Student: How does a binder cover a site where exposed hydrophobic side chains lie among charged ones that are costly to take out of water? The target is a bacterial OmpR/PhoB-type domain-containing protein, and the design is a 93-residue minibinder.

Target: MNGLVIDKGRHRVTLHGLELQLTMTEFGILTLLAEKQGWVFSRQQIIDAVRGYDFLVTPRAVDVQIFGLRKKLGDFGTMIETVRGMGYRFKSQEEGNDSL

Starting binder: SEERYARLYDLEEDRFLLEAFVDYPEELRGFVPTTPEMRELIEDFRAAARAARDRFRAAGASPSPAFRAGLRDRQWDRYIAFAARLRELRRRQ

Here is the predicted structure of the unmutated complex.
Amino acid sequence: MNGLVIDKGRHRVTLHGLELQLTMTEFGILTLLAEKQGWVFSRQQIIDAVRGYDFLVTPRAVDVQIFGLRKKLGDFGTMIETVRGMGYRFKSQEEGNDSL
Amino acid sequence: SEERYARLYDLEEDRFLLEAFVDYPEELRGFVPTTPEMRELIEDFRAAARAARDRFRAAGASPSPAFRAGLRDRQWDRYIAFAARLRELRRRQ
């Protein structure tokens, strides 16, 4: 846990104690990725997971949402990784520490 | 910082993202603009997105990370303003 706290019941995200203002779609993407760290989700899997919020209708809409989410995460935007040709994943904290 | 964000995105990712800003109005599915103001807002956003994409395409084989970040950040600022204004206009319908 890198100081990122996701409270699903309250739909609240804090990073090092500071609350982040996320849209419903951004919150849905972040929670999806962070709950299965290291797992690669395709753009379609992301769309399916958040379909009930903003009706993301194309894979390119996911890219805009990821860009906005990374920007809100500041220096910790690197925790969301692009896996070229496959989709996106949340960095595994144990895996990232040993990439020497 | 801007240099750190430039390192998040390689050349191909920036190309895909700038193309994605051109496609942004697809998030408007189910919304039918009913006034000239709404149509103009959407078209102005699309025109700016296409211009940024075209500037990226014209920049040659290896535009600098700073140039690419500038295009992304300007299009993001436009997107934020566009979305806020569009949501306001939608409430009036």

Tutor: It has to match both shape and charge. All structures and effects here come from computation, not from experiment.

Student: Evaluate the effect on affinity of changing the binder's aspartate 10 and aspartate 73 to asparagine.

Tutor: Predicted affinity decreases. Loop position 10 and helix 4 position 73 each lose a negative charge, but neither this variant nor the start docks reliably, so contacts cannot explain it.

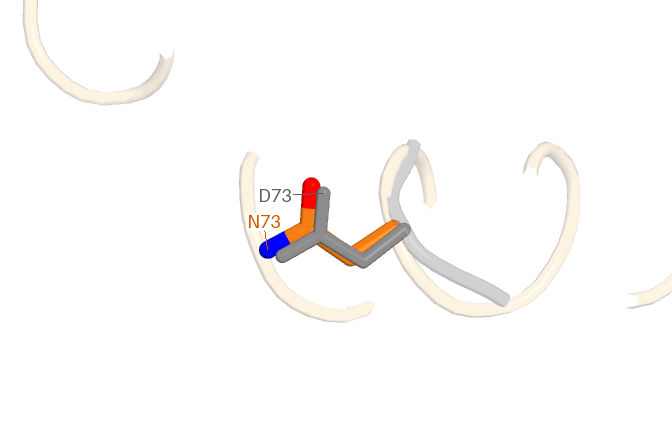
Aspartate 73 to asparagine, with the old binder overlaid on the new pose, the old side chain gray, the new orange, and no target residue (otherwise blue) near enough to draw. In every panel, a dashed line is a polar contact in that particular model; a bond that most other predictions lack is treated as absent in the text.

Student: Suppose phenylalanine 21 goes to glutamine. What happens to binding?

Tutor: It is predicted to weaken. Helix 2 may lose useful hydrophobic surface with the ring, though the binder's placement is uncertain.

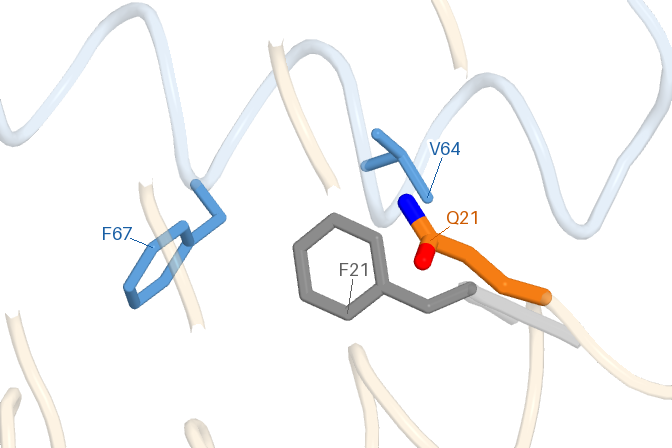
Phenylalanine 21 to glutamine, with target Val64 and Phe67.

Student: With leucine 17 to isoleucine and alanine 20 to tryptophan, is binding tightened or loosened?

Tutor: Loosened, by the look of the prediction. Helix 2 changes in both branching and bulk, and without a dependable pose I cannot blame either.

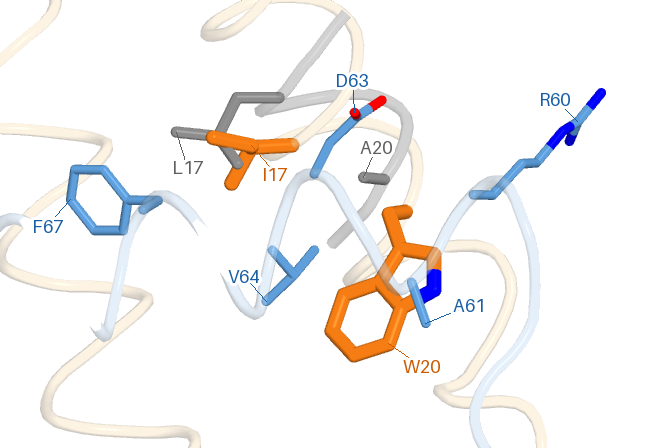
Leucine 17 to isoleucine and alanine 20 to tryptophan, with target Arg60, Val64 and Phe67.

Student: Should I expect serine 1 to arginine to change binding?

Tutor: Expect it to stay about the same. A positive side chain on the terminal loop leaves the docking unresolved and is not kept.

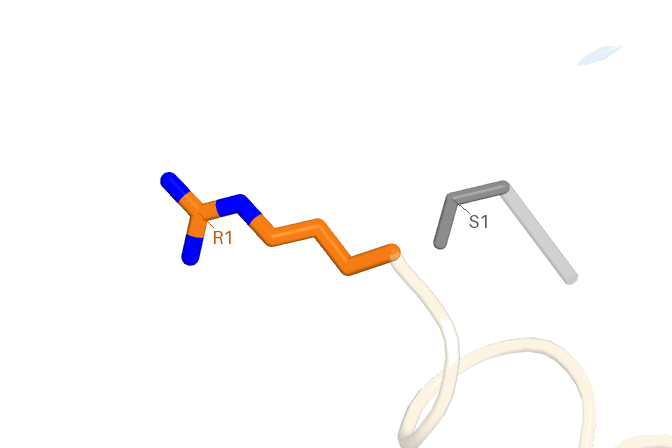
Serine 1 to arginine, overlaid on the new pose, with no target residue in range.

Student: Evaluate aspartate 23 to arginine with glutamate 27 to glutamine.

Tutor: Computed affinity decreases. Removing acids from helix 2 might suit an arginine-bearing site poorly, but no trustworthy pose supports that inference.

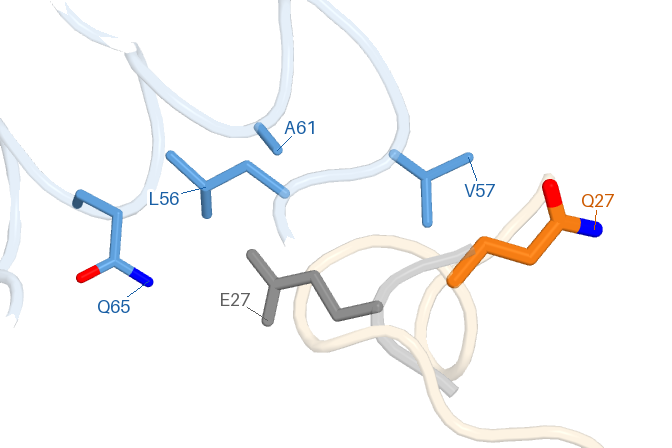
Glutamate 27 to glutamine, with target Leu56, Val57, Ala61 and Gln65.

Student: Suppose tyrosine 79 goes to isoleucine.

Tutor: Binding is expected to weaken. Helix 4 gives up an aromatic ring and a hydroxyl, whose partners cannot be assigned here.

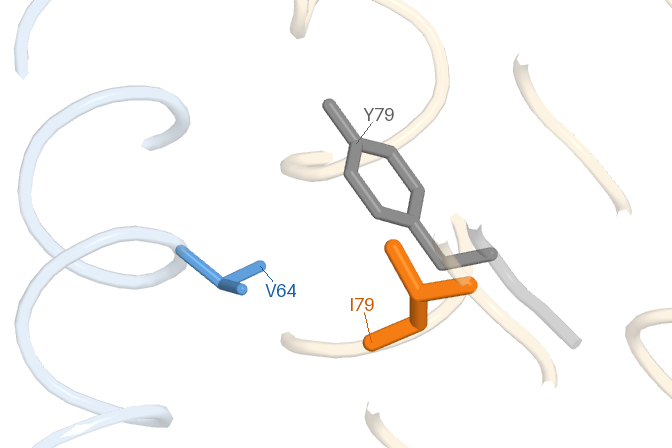
Tyrosine 79 to isoleucine, overlaid on the new pose, with target Val64.

Student: Does aspartate 10 to asparagine alone tighten or loosen binding?

Tutor: Seemingly neither, in the model, and the pose stays uncertain. This suggests that the earlier paired loss involves the substitution at Asp73.

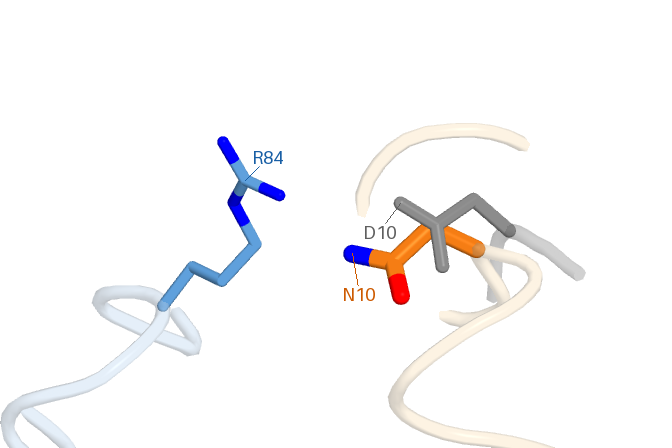
Aspartate 10 to asparagine, with target Arg84.

Student: Should alanine 20 to glutamine leave binding intact?

Tutor: Expect a change for the worse. Both variants enlarging this helix 2 residue fare poorly, so space may be limited, although neither docks convincingly.

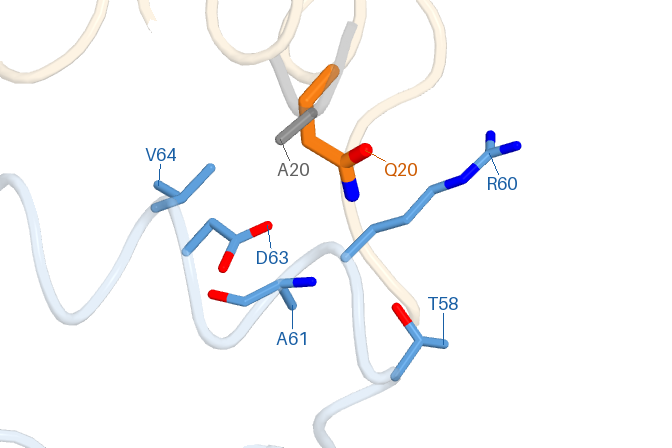
Alanine 20 to glutamine, with target Arg60, Asp63 and Val64.

Student: What is the effect of tryptophan 76 to threonine?

Tutor: Modelled affinity decreases. Helix 4 loses a broad packing surface, but there are no reliable contacts to compare. The start remains the best design so far.

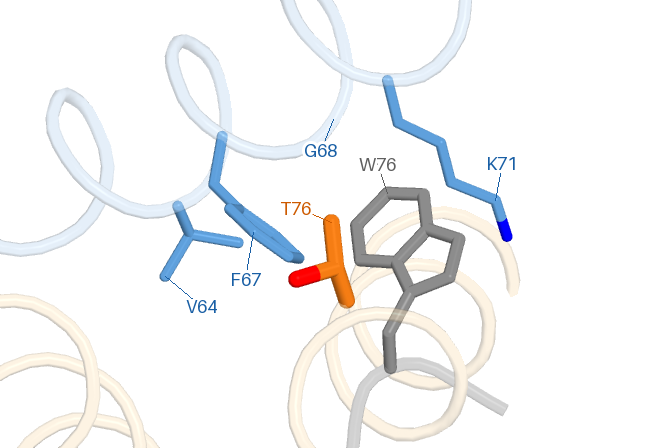
Tryptophan 76 to threonine, with target Phe67, Gly68 and Lys71.

Student: What would happen with phenylalanine 16 to aspartate?

Tutor: Binding is predicted to improve, and a credible pose emerges. Asp16, on helix 2, only grazes target Arg60 and Asp63. An acid may suit these charged surroundings better than a ring, though such light contact explains little. This becomes the best design so far.

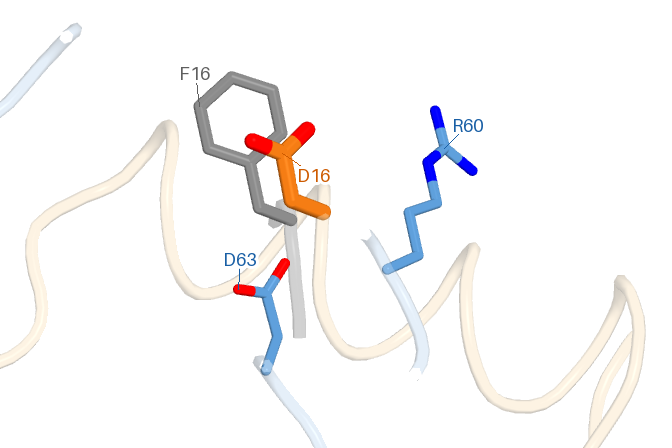
Phenylalanine 16 to aspartate, with target Arg60 and Asp63.

Student: On that background, does glutamate 40 to arginine tighten or loosen binding?

Tutor: Neither, judging by the prediction. At this helix 3 position, neither side chain holds a contact with the target. Binder Tyr79 gains a hydrogen bond to target Gln65, but the substitution is not kept.

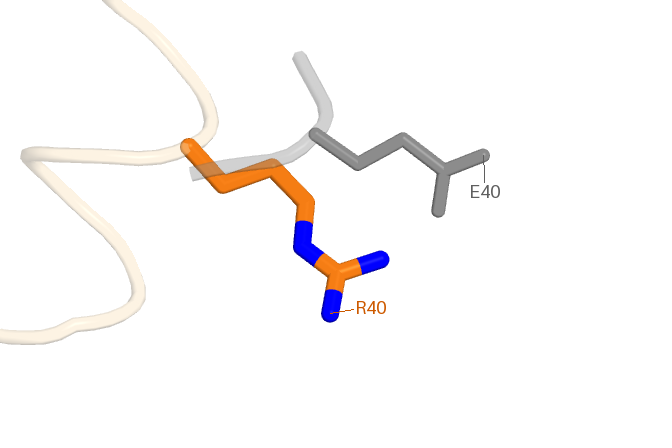
Glutamate 40 to arginine, with no target residue close enough to show.

Student: Should I expect serine 1 to asparagine with arginine 72 to phenylalanine to change binding?

Tutor: Expect it to remain intact. Position 1 loses a faint contact with target Asp75, while position 72, on helix 4, rests against target Phe67 either way. Binder Arg4 gains contact with target Gly74 and a salt bridge to Asp75, and binder Tyr5 meets Phe67, without net benefit. Neither substitution is kept.

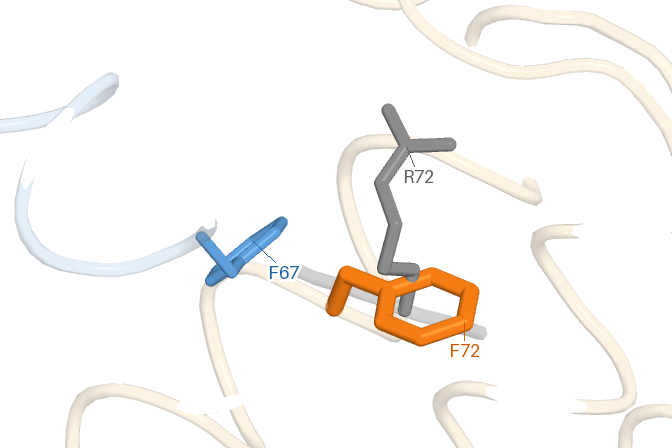
Arginine 72 to phenylalanine, with target Phe67.

Student: Evaluate leucine 17 to phenylalanine.

Tutor: Predicted affinity decreases. Leu17 lies against target Asp63, Val64 and Phe67, and the ring retains only the latter two. Leucine's shape presumably fits this patch better, and it stays.

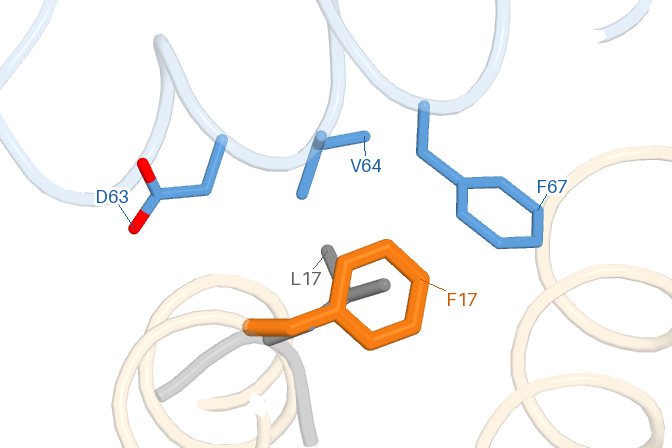
Leucine 17 to phenylalanine, with target Asp63, Val64 and Phe67.

Student: Suppose phenylalanine 31 to glutamine and arginine 72 to isoleucine are introduced together.

Tutor: Predicted binding improves greatly, and the pose shifts. On helix 2, Phe31 has no lasting contact, whereas Gln31 brushes target Val57, Thr58 and Pro59. Ile72, like the arginine, leans on target Phe67.

Binder Tyr24 gains a hydrogen bond to the target's Leu56 backbone and packing against Thr58, and binder Glu27 gains a hydrogen bond to Thr58. Binder Trp76 loses contact with target Lys71. A better hold on the target loop may explain the gain, but neither substitution can take sole credit. Both carry forward.

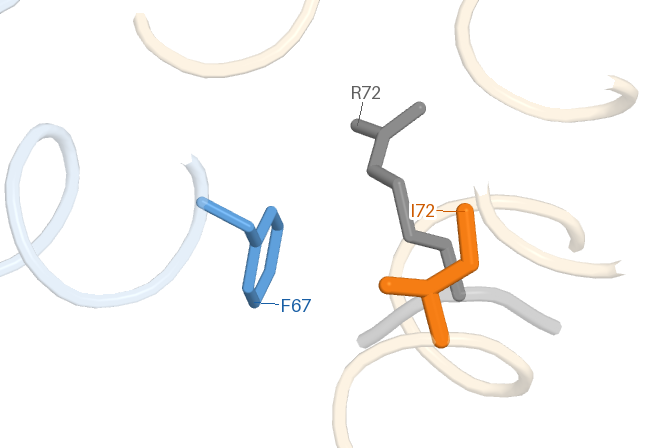
Arginine 72 to isoleucine, with target Phe67.

Student: With leucine 17 to isoleucine alone, is binding tightened or loosened?

Tutor: Loosened, according to the model. Isoleucine keeps leucine's contacts with target Val64 and Phe67 and adds Asp63, so lost contacts are not the explanation. Branching next to the backbone may suit the helix less well.

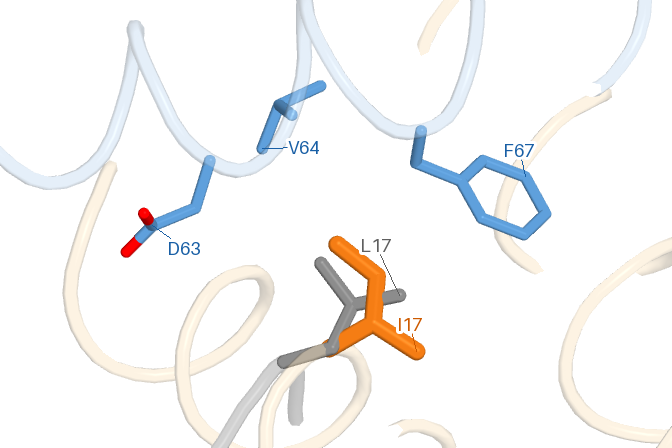
Leucine 17 to isoleucine, with target Asp63, Val64 and Phe67.

Student: Should leucine 17 to isoleucine with glutamate 27 to alanine leave binding intact?

Tutor: Expect a large change for the worse. Ile17 makes the contacts just described. Glu27 hydrogen-bonds to target Thr58 and the Arg60 backbone and lies along Thr58, Pro59 and Arg60, whereas alanine keeps only the Thr58 packing.

Binder Tyr24 also loses its hold on target Leu56 and Thr58, and binder Leu28 leaves Leu56. New contacts from binder Gln31 to target Val57 and binder Trp76 to target Lys71 do not compensate. Since isoleucine alone costs less, Glu27 probably anchors this region. Neither substitution is kept.

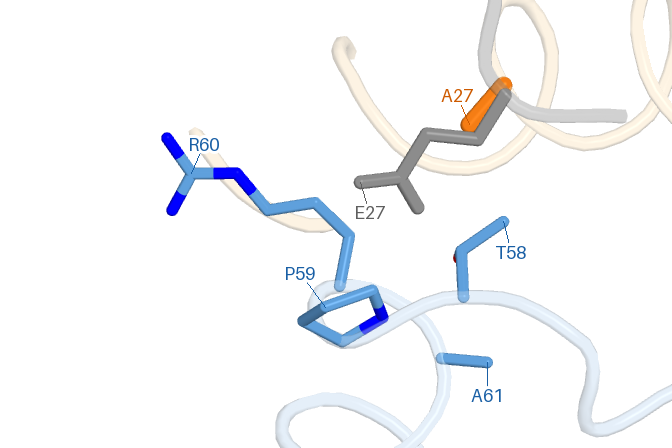
Glutamate 27 to alanine, with target Thr58, Pro59, Arg60 and Ala61.

Student: Evaluate glutamate 13 to aspartate.

Tutor: Computed affinity increases. The shorter helix 2 acid keeps the salt bridge to target Arg70 and the hydrogen bond to Thr82, and now also nestles against Thr82. Binder Asp16 trades a salt bridge with target Arg84 for bridges with Arg43 and Arg60, and binder Leu8 meets target Asp75.

Binder Tyr24 loses its bond to target Leu56, and binder Glu27 its contact with target Pro59. Closer fit and better charge pairing plausibly outweigh those losses, and Asp13 is kept.

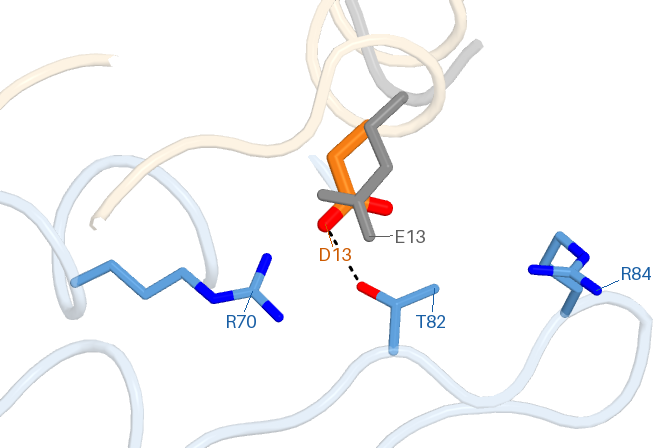
Glutamate 13 to aspartate, with target Arg70, Thr82 and Arg84.

Student: Which design is best overall?

Tutor: The one combining glutamate 13 to aspartate, phenylalanine 16 to aspartate, phenylalanine 31 to glutamine and arginine 72 to isoleucine. It is predicted to bind far better than the start, with a confidently modelled interface.

Final binder: SEERYARLYDLEDDRDLLEAFVDYPEELRGQVPTTPEMRELIEDFRAAARAARDRFRAAGASPSPAFRAGLIDRQWDRYIAFAARLRELRRRQ

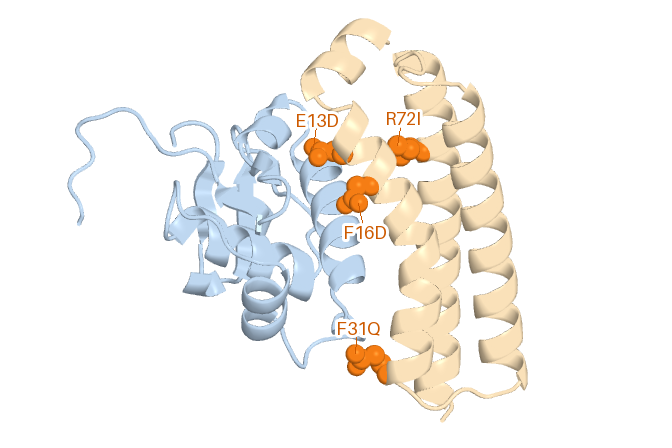
The final complex, with the target pale blue, the binder pale orange and side chains that differ from the start as orange spheres.

Student: What does this target want from a binder?

Tutor: The predictions favor a hydrophobic centre built mainly from helices 2 and 4. Binder Leu17, Phe21, Ile72, Trp76 and Tyr79 cover target Val64 and Phe67, with small Ala20 against target Arg60.

Around it, they favor acids facing the target's bases: Asp13 to Arg70, Asp16 to Arg43 and Arg60 despite nearby target Asp63, Asp23 to Arg60, and Asp73 to Lys71. Binder Arg4 pairs with target Asp75. Binder Tyr24, Glu27 and Gln31 hold the target loop around Thr58 through packing and hydrogen bonds.

They argue against reshaping Leu17, enlarging Ala20, or removing the aromatics at 21, 76 and 79. Paired substitutions also suggest keeping the interface acids, especially Glu27.